The target is a putative pre-16S rRNA nuclease from Acidobacteriota.

Target sequence: MRALGIDFGERRIGVAISDPEGSYALPSESLVRTDDASALAAIAAIAQRENIAWIVVGEPLRSDGSAGPPAVRARRFAARLAAASGLPVETIDETLTSREADHRLREAGVPPARRKERRDALAAQLLLQEALDRHRSRPA

Starting minibinder sequence: SDEEIARVLRDLFERSYRFFMGDDDSDEAFEAVARFVRRFLEDRGSRRDLRIFRRVLRELRRERRQ

Folding the sequences together gives this model.
């Protein structure tokens, strides 16, 4: 089933969506974050329009695996999103995914002027893919 | 099936292209997106998907000449 991935940032929120079978994460968009209520409403509307079955939110843990203020904020946002959307919402460690997004854009040759805004959506794509891999049913 | 995977990988390529490169129709932009998707597939370790993606790329290159 289709899933939604969220990279919850201070100024921007990265959004990724899976294919209908939940095999691959696709980049989708970045949302400008003006306030949490507007962001929650926008994400819930996407989830309803796209018939999303579940959502994953990135949790930027410290390198030692402990949760700092950004991770706590992401957890709180995830809980509010579950309430607003009525869907299962889980969190996943985003720290390595965000750094990896930067490396992938540079490695591919994406121009510097395009990287900043697109990093958030790529990070969402990467974290969604990890969640999809964990959820994947056994192959026949 | 391979055909279902090919459709998903084409969609992945086309969405990635629109998102990262916009209306840039250069060969450099095409190859940058191809490298991005290949790396994405390599990290998942699926040799089947990489083989299918190579076929998808041949088809996309053929279509560009149209």
């Amino acid at each position: 089933m289709r899933a939604l991935g969220i990279d919850f940032g201070e100024r921007r929120i990265g959004v990724a969506i899976s294919d209908p079978e939940g095999s691959y994460a696709l980049p989708s968009e970045s949302l400008v974050r003006t306030d949490d209520a507007s962001a929650l409403a926008a994400i819930a509307a996407i989830a309803q329009r796209e018939n999303i079955a579940w959502i994953v939110v990135g949790e930027p843990l410290r390198s030692d695996g402990s949760a700092g203020p950004p991770a706590v904020r992401a957890r709180r946002f995830a809980a509010r999103l579950a309430a607003a959307s009525g869907l299962p919402v889980e969190t996943i460690d985003e720290t390595l995914t965000s750094r990896e997004a930067d490396h992938r854009l540079r490695e591919a040759g994406v121009p510097p002027a395009r990287r900043k805004e697109r990093r958030d959506a790529l990070a969402a794509q990467l974290l969604l893919q990890e969640a999809l891999d964990r959820h994947r049913s056994r192959p026949a | 099936s391979d055909e279902e995977i090919a459709r998903v990988l084409r969609d992945l390529f086309e969405r990635s292209y629109r998102f990262f490169m916009g209306d840039d129709d250069s060969d450099e932009a095409f190859e940058a997106v191809a490298r991005f998707v290949r790396r994405f597939l390599e990290d998942r370790g699926s040799r089947r998907d990489l083989r299918i993606f190579r076929r998808v790329l041949r088809e996309l290159r053929r279509e560009r000449r149209q």

Nothing here is measured: all structures and effects on binding are computed predictions.

## Round 1: F19V

After F19V, predicted binding improves. On the binder's first helix, Phe19 lies against the target's Pro27, Arg118 and Ala121, and its backbone hydrogen-bonds to Arg118. Val19 touches only Pro27 and Ser28, and some contacts elsewhere disappear too. The contacts alone do not explain the gain, though a compact, branched side chain may sit more comfortably here than a ring. This variant becomes the working design.

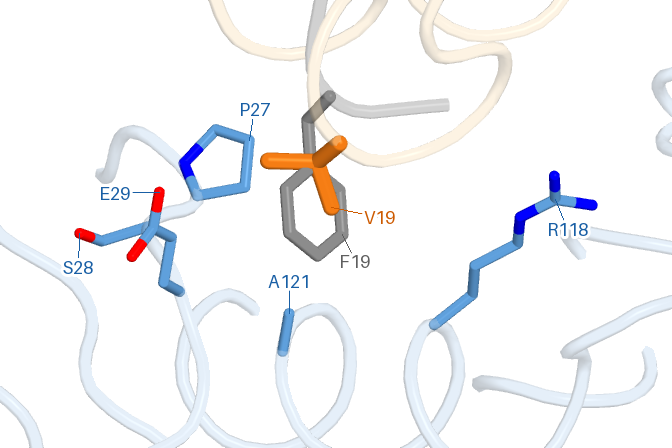
F19V, with the old side chain in gray, the new one in orange, and target residues including Pro27, Ser28, Arg118 and Ala121 in blue. Only one of the repeated predictions is pictured each time, with dashes for its possible hydrogen bonds; the discussion ignores those that don't recur across predictions.

## Round 2: F36Y

Between the working design and its F36Y variant, the better predicted binder is the variant, by a wide margin. Phe36, on the binder's second helix, rests against the target's Arg104 and Leu122. Tyr36 keeps Leu122 and trades Arg104 for Gln125, with which it forms a hydrogen bond. Tyrosine probably suits this mixed surface by offering a ring to the leucine and a hydroxyl to the glutamine. The edit is kept.

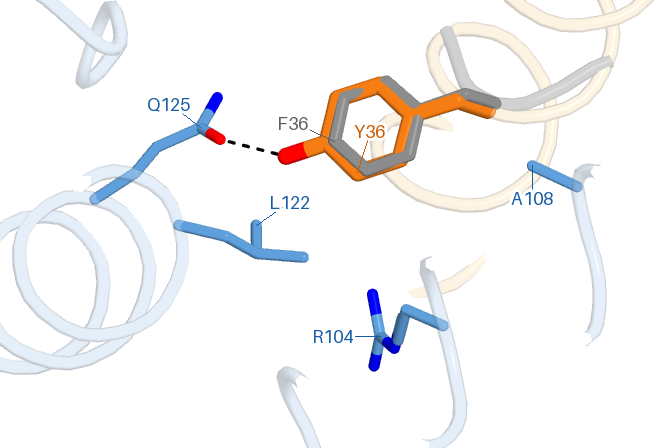
F36Y beside target residues Arg104, Ala108, Leu122 and Gln125.

## Round 3: S16W

The S16W variant is predicted to be a far worse binder than the working design. Ser16, on the binder's first helix, only grazes the target's Pro27, whereas Trp16 presses against Pro27, Leu122 and Gln125. More contact need not mean a better fit. The binder's Tyr36 already lies against Leu122 and Gln125, so the indole probably crowds an occupied space. Ser16 stays.

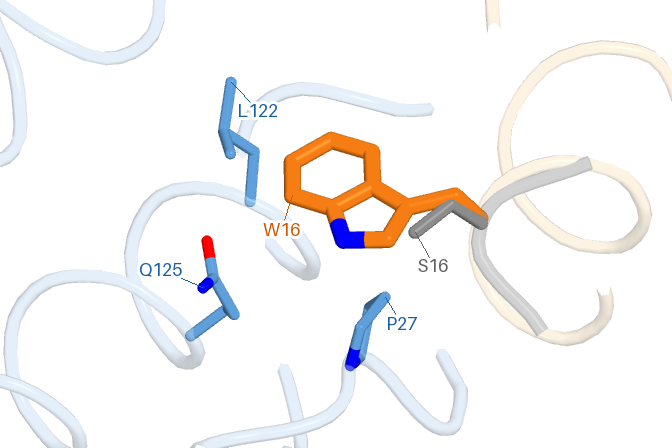
S16W with target residues Pro27, Leu122 and Gln125.

## Round 4: L12R

With L12R, the binder is expected to hold the target far less tightly than the working design does. Leu12, on the binder's first helix, makes a hydrophobic contact with the target's Leu26. The variant cannot be placed reliably on the target, so there are no new contacts to read. A plausible cause is the cost of putting a charge into a nonpolar contact. Leu12 is retained.

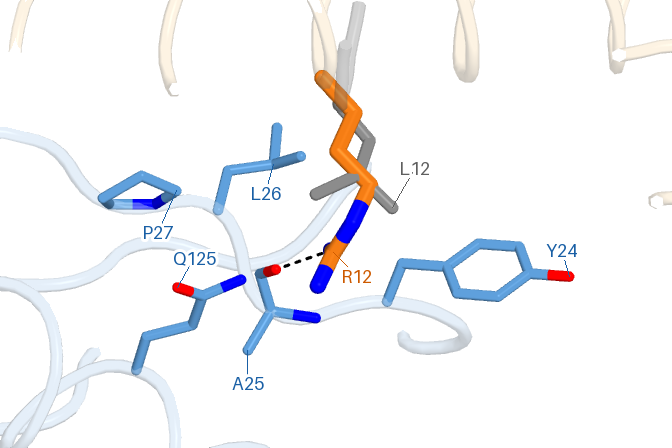
L12R shown with target residues Tyr24, Ala25, Leu26, Pro27 and Gln125.

## Round 5: Y36N and D43W

Together, Y36N and D43W reduce predicted binding. On the binder's second helix, Asn36 merely brushes the target's Arg104 and Leu122, giving up tyrosine's packing and its hydrogen bond to Gln125. Binder position 43 exchanges a salt bridge to Arg104 for contact with the target's Thr97, Leu126 and Gln129. The binder's Met21 also loses its packing. Round 2 makes the missing tyrosine a reasonable suspect, but the effects of these edits cannot be separated. Neither is kept.

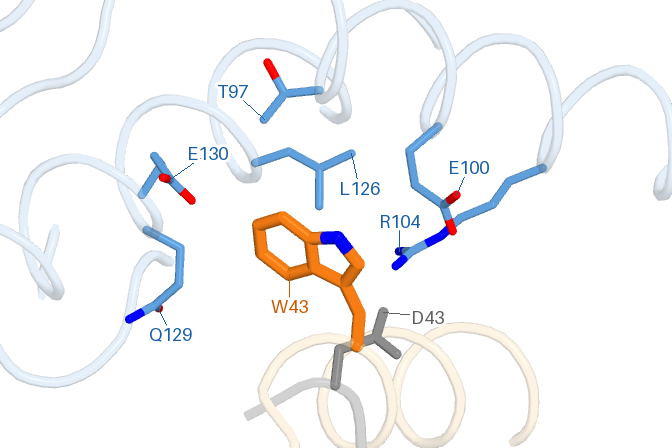
D43W among target residues including Thr97, Arg104, Leu126 and Gln129.

## Round 6: M21E

The edit is M21E, and computed affinity worsens. Met21, at the end of the binder's first helix, leans on Val110 and Pro111 in a target loop. Glu21 instead forms a salt bridge with the target's Arg114, as does the binder's Asp24. Charged groups must give up favorable contact with water to pair, so these bridges may not repay the lost hydrophobic packing. Met21 stays.

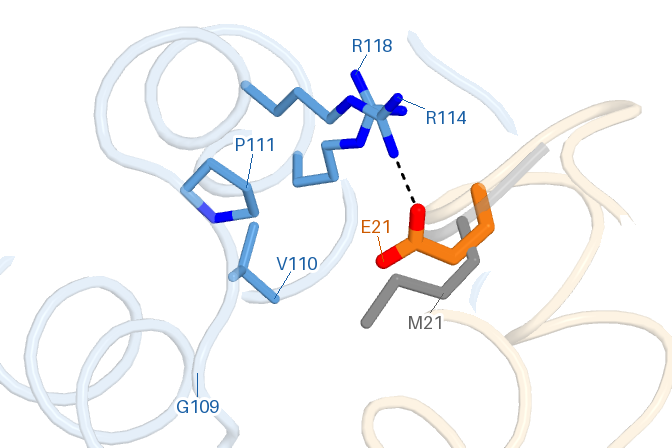
M21E near target residues Val110, Pro111, Arg114 and Arg118.

## Round 7: S16Y

After S16Y, modelled binding deteriorates sharply. Where the binder's serine scarcely reaches the target's Pro27, Tyr16 contacts Pro27, Leu122 and Gln125. It hydrogen-bonds to Gln125, while the binder's Tyr36 loses its own bond to that residue. As with tryptophan, a large ring here appears to compete for space that Tyr36 already uses well. The edit is dropped.

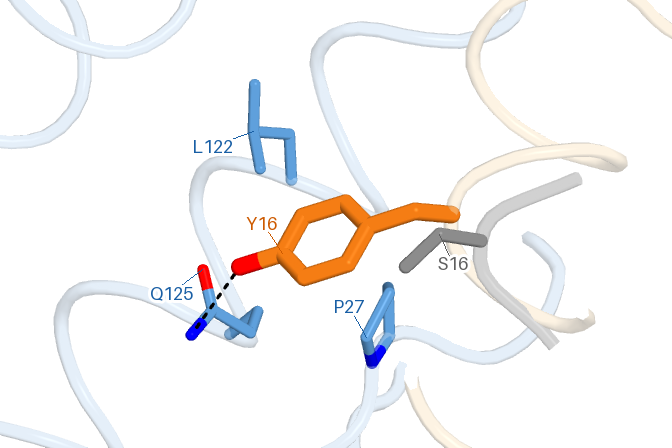
S16Y with target residues Pro27, Leu122 and Gln125.

## Round 8: L41W

Of the working design and the L41W variant, the working design is predicted to bind better. Leucine and tryptophan at this second-helix position both touch the target's Tyr24. With tryptophan, however, the binder's Leu9 and Asp49 stop packing against that ring. The larger side chain seems to disturb a snug arrangement shared among the binder's helices. Leu41 remains.

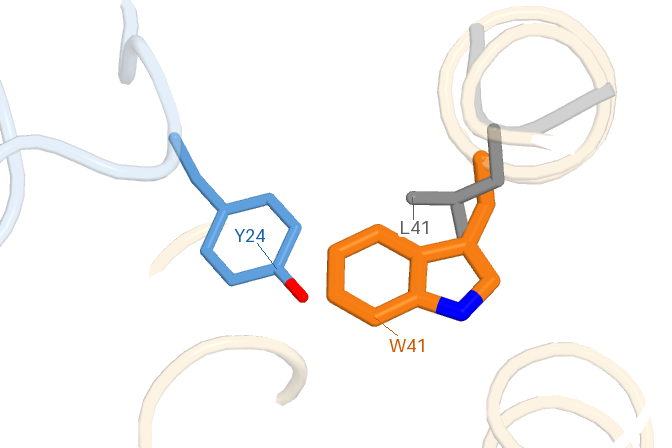
L41W next to the target's Tyr24.

## Round 9: D49V

The D49V variant is computed to be about as good a binder as the working design. Asp49, on the binder's third helix, touches and hydrogen-bonds to the target's Tyr24, which Val49 hardly reaches. The binder's Leu9 also loses Tyr24, while its Tyr36 picks up the target's Arg104. The hydrogen bond apparently adds little on balance, perhaps because water can replace it. The working design keeps Asp49.

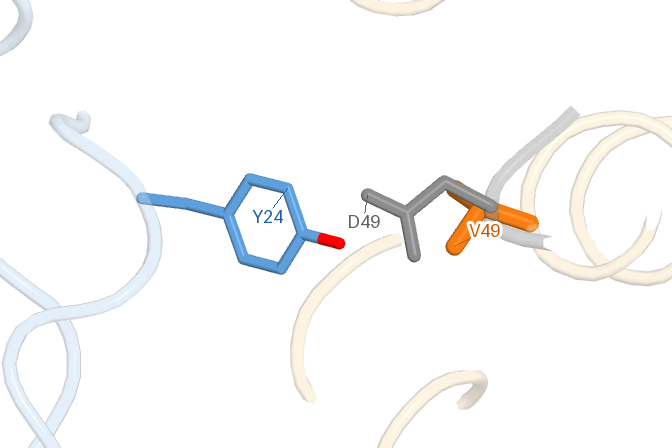
D49V next to the target's Tyr24.

## Round 10: E4R

With E4R, the binder is expected to hold the target more tightly than the working design does. Glu4, near the start of the binder's first helix, has no lasting partner. Arg4 reaches a target loop, forming a salt bridge with Asp19, lying against Glu21 and hydrogen-bonding to Ser23. A charge reversal does two things at once, so the gain could come from these contacts or from removing a negative charge near an acidic loop. The edit is carried forward.

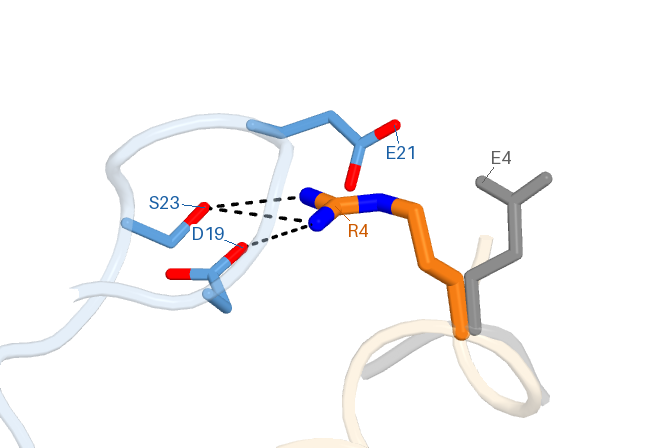
E4R with target residues Asp19, Glu21 and Ser23.

## Round 11: D43R

In effect, D43R leaves predicted binding as it was. The binder's Asp43 pairs with the target's Arg104. Arg43 pairs with the target's Glu107 instead, but also lies against Arg104, whose charge it shares. A backbone hydrogen bond that the working design now makes from Val19 to the target's Arg118 is lost. On this patch of mixed charge, gains and losses may roughly cancel. Asp43 stays.

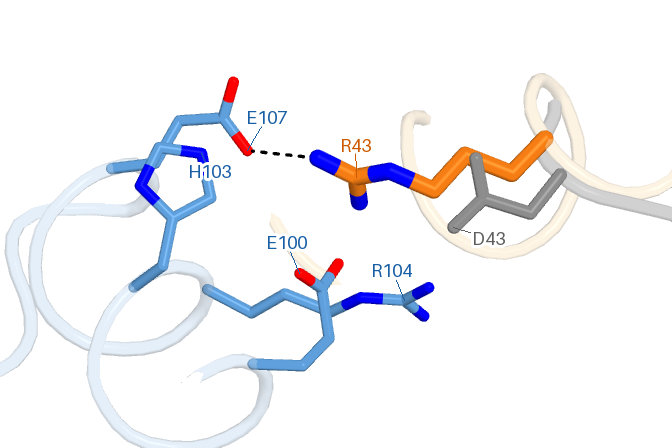
D43R among target residues Glu100, His103, Arg104 and Glu107.

## Round 12: F20P and D43W

The edits are F20P and D43W, and computed affinity falls steeply. Phe20, on the binder's first helix, nestles against the target's Leu105, Arg118 and Leu122, while Pro20 retains only Arg118. The binder's Trp43 replaces the salt bridge with packing against the target's Arg104 and Leu126. Proline abandons the leucines and, lacking an amide hydrogen, may distort the helix. Still, D43W has not been tested alone and could share the blame. Both are discarded.

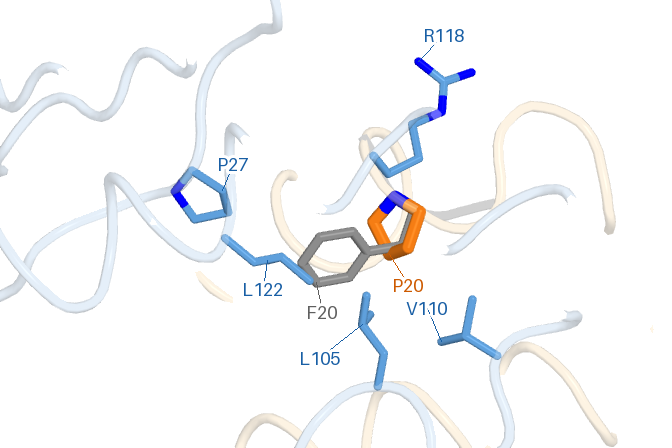
F20P with target residues including Leu105, Val110, Arg118 and Leu122.

## Round 13: R44Y

Following R44Y, predicted binding improves. Arg44, on the binder's second helix, touches the target's Gln129 and forms a salt bridge with Asp133. Tyr44 gives up the bridge, keeps Gln129 and adds the target's Leu126, while the binder's Phe40 loses touch with the target's Tyr24. Covering a leucine with a ring is plausibly worth more here than the ion pair. Tyr44 joins the working design.

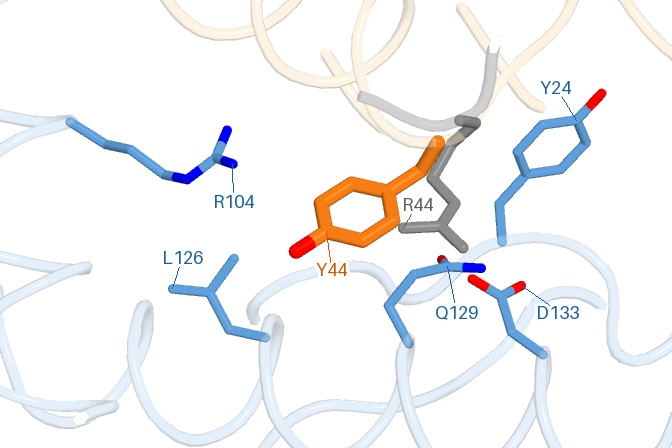
R44Y with target residues including Tyr24, Leu126, Gln129 and Asp133.

## Round 14: V19I and F20I

Between the working design and the variant with V19I and F20I, the better predicted binder is the variant. The binder's Ile19 keeps valine's contacts with the target's Pro27, Ser28 and Arg118 and extends to Ala121. Ile20 holds the target's Leu105 and Leu122 as phenylalanine does, but meets Val110 in place of Arg118.

Nearby, the binder's Arg18 gains a hydrogen bond to the backbone of the target's Ser28, and its Met21 shifts from Val110 to the target's Arg114. Branched aliphatic side chains seem to fit this surface well, although neither edit can be credited alone. Both are kept.

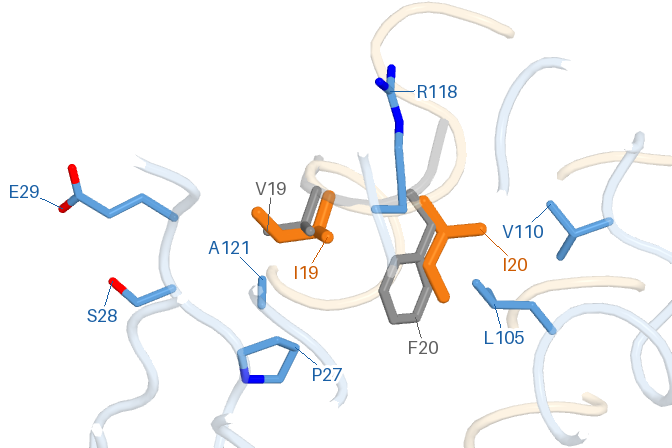
V19I and F20I among target residues including Pro27, Ser28, Leu105, Val110, Arg118 and Ala121.

## Round 15: R4V

The R4V variant is predicted to bind about as well as the working design. The binder's Val4 keeps none of arginine's contacts with the target's Asp19, Glu21 and Ser23. This helps interpret round 10: if those contacts can go at no clear cost, the earlier gain probably owes more to removing glutamate. Arg4 stays.

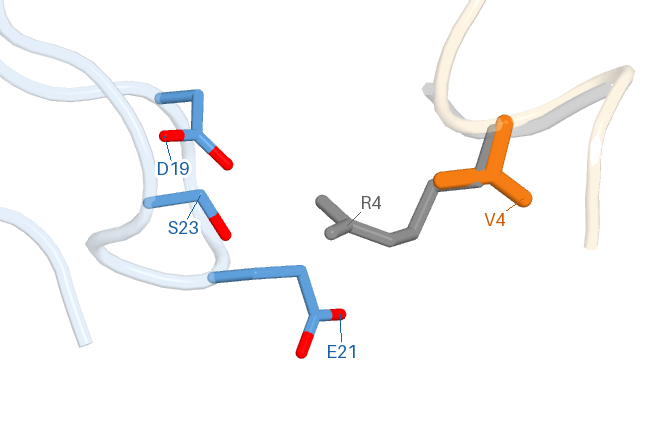
R4V with target residues Asp19, Glu21 and Ser23.

## Round 16: R4N

With R4N, the binder is expected to hold the target about as tightly as the working design does. Asn4 lets go of the acidic target loop that arginine reaches, and the other contacts are unchanged. A neutral polar residue thus serves as well as a nonpolar one, which supports the idea that avoiding negative charge is what matters. The edit is not adopted.

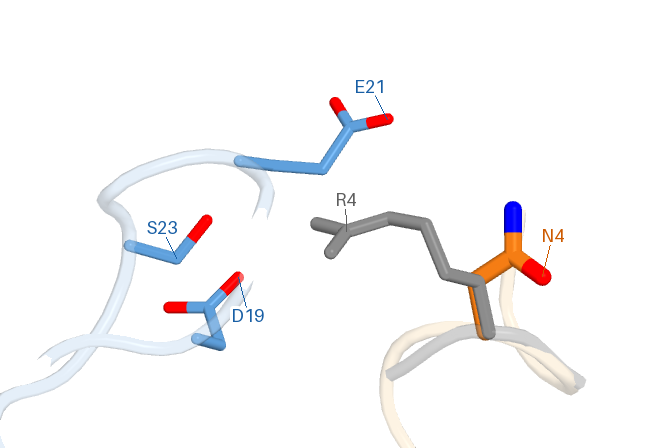
R4N with target residues Asp19, Glu21 and Ser23.

## Round 17: R4P

R4P leaves modelled binding essentially unchanged. Pro4 also loses arginine's contacts with the acidic target loop. Elsewhere, the binder's Ile5 meets the target's Tyr24, and its Met21 parts from the target's Pro111. Proline is often tolerated in a helix's first turn, where its missing amide hydrogen is not needed, which may explain why it costs so little here. The working design retains Arg4.

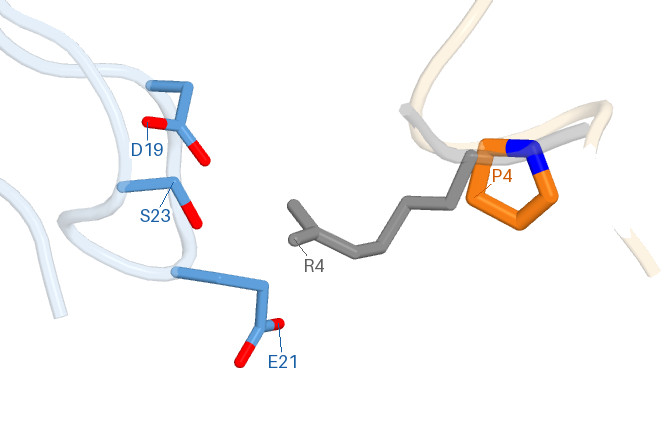
R4P with target residues Asp19, Glu21 and Ser23.

## Round 18: S16W and Y44R

The edits are S16W and Y44R, and computed affinity worsens greatly. Replacing the binder's small serine, Trp16 again pushes against the target's Pro27, Leu122 and Gln125. The binder's Arg44 gives up the target's Leu126, keeps Gln129, bonds to Tyr24 and Asp133, and sits near the positive Arg136. Rounds 3 and 13 suggest that both edits hurt, with crowding at position 16 probably the larger cost. Neither is kept.

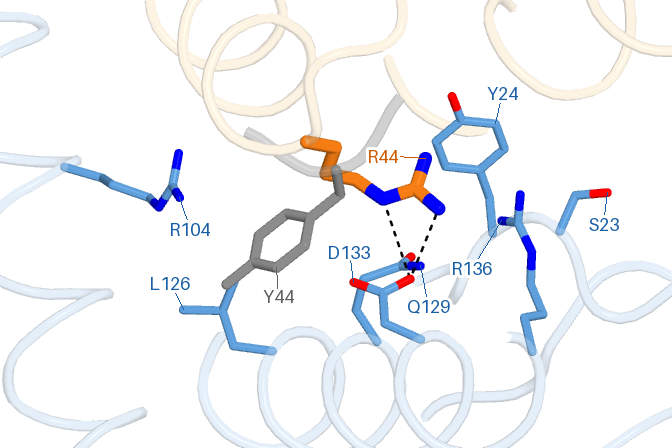
Y44R with target residues including Tyr24, Leu126, Gln129, Asp133 and Arg136.

## Round 19: D49F

After D49F, predicted binding deteriorates severely. The binder's Asp49 touches and hydrogen-bonds to the target's Tyr24, whereas Phe49 finds no stable partner and the whole binder docks differently. Since valine loses the same hydrogen bond harmlessly, the likelier problem is that a bulky ring cannot fit beside Tyr24 in the original arrangement. Asp49 stays.

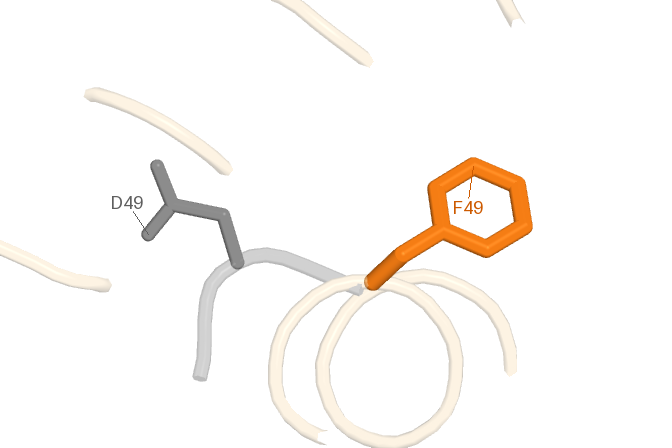
D49F, with the old binder laid onto the new pose and no target residue close enough to be drawn.

## The final design

The best design overall comes from round 14. It carries E4R, F19I, F20I, F36Y and R44Y relative to the start, is predicted to bind far better, and has a confidently modelled interface.

Final sequence: SDERIARVLRDLFERSYRIIMGDDDSDEAFEAVARYVRRFLEDYGSRRDLRIFRRVLRELRRERRQ

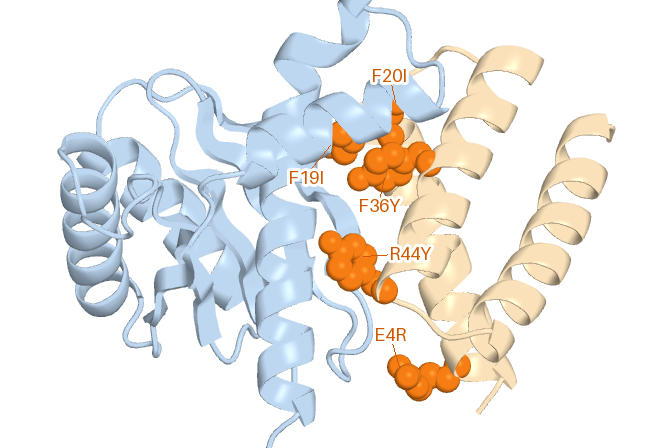
The final complex, with the target in pale blue, the binder in pale orange and the side chains that differ from the start as orange spheres.

The predictions favor hydrophobic side chains of moderate size along the binder's first helix: Leu12 against the target's Leu26, Ile19 against Pro27 and Ala121, Ile20 against Leu105, Val110 and Leu122, and Met21 against Pro111. On the second helix they favor aromatic rings. The clearest case is the binder's Tyr36, which covers the target's Leu122 and hydrogen-bonds to Gln125. The binder's Tyr44, alongside its unedited Phe40, covers the target's Leu126 and Gln129. Around the target's Tyr24, the modelled fit is shared by the binder's Val8, Leu9, Leu41 and Asp49.

Individual salt bridges appear to matter less. Binder position 43 accepts aspartate or arginine, and position 4 does comparably with every residue tried except glutamate. On the binder, the predictions favor keeping position 16 small and avoiding negative charge at 4, arginine at 12, glutamate at 21, and large rings at 19, 41 and 49. Proline at 20, asparagine at 36 and tryptophan at 43 also look unfavorable, though that evidence comes only from paired edits.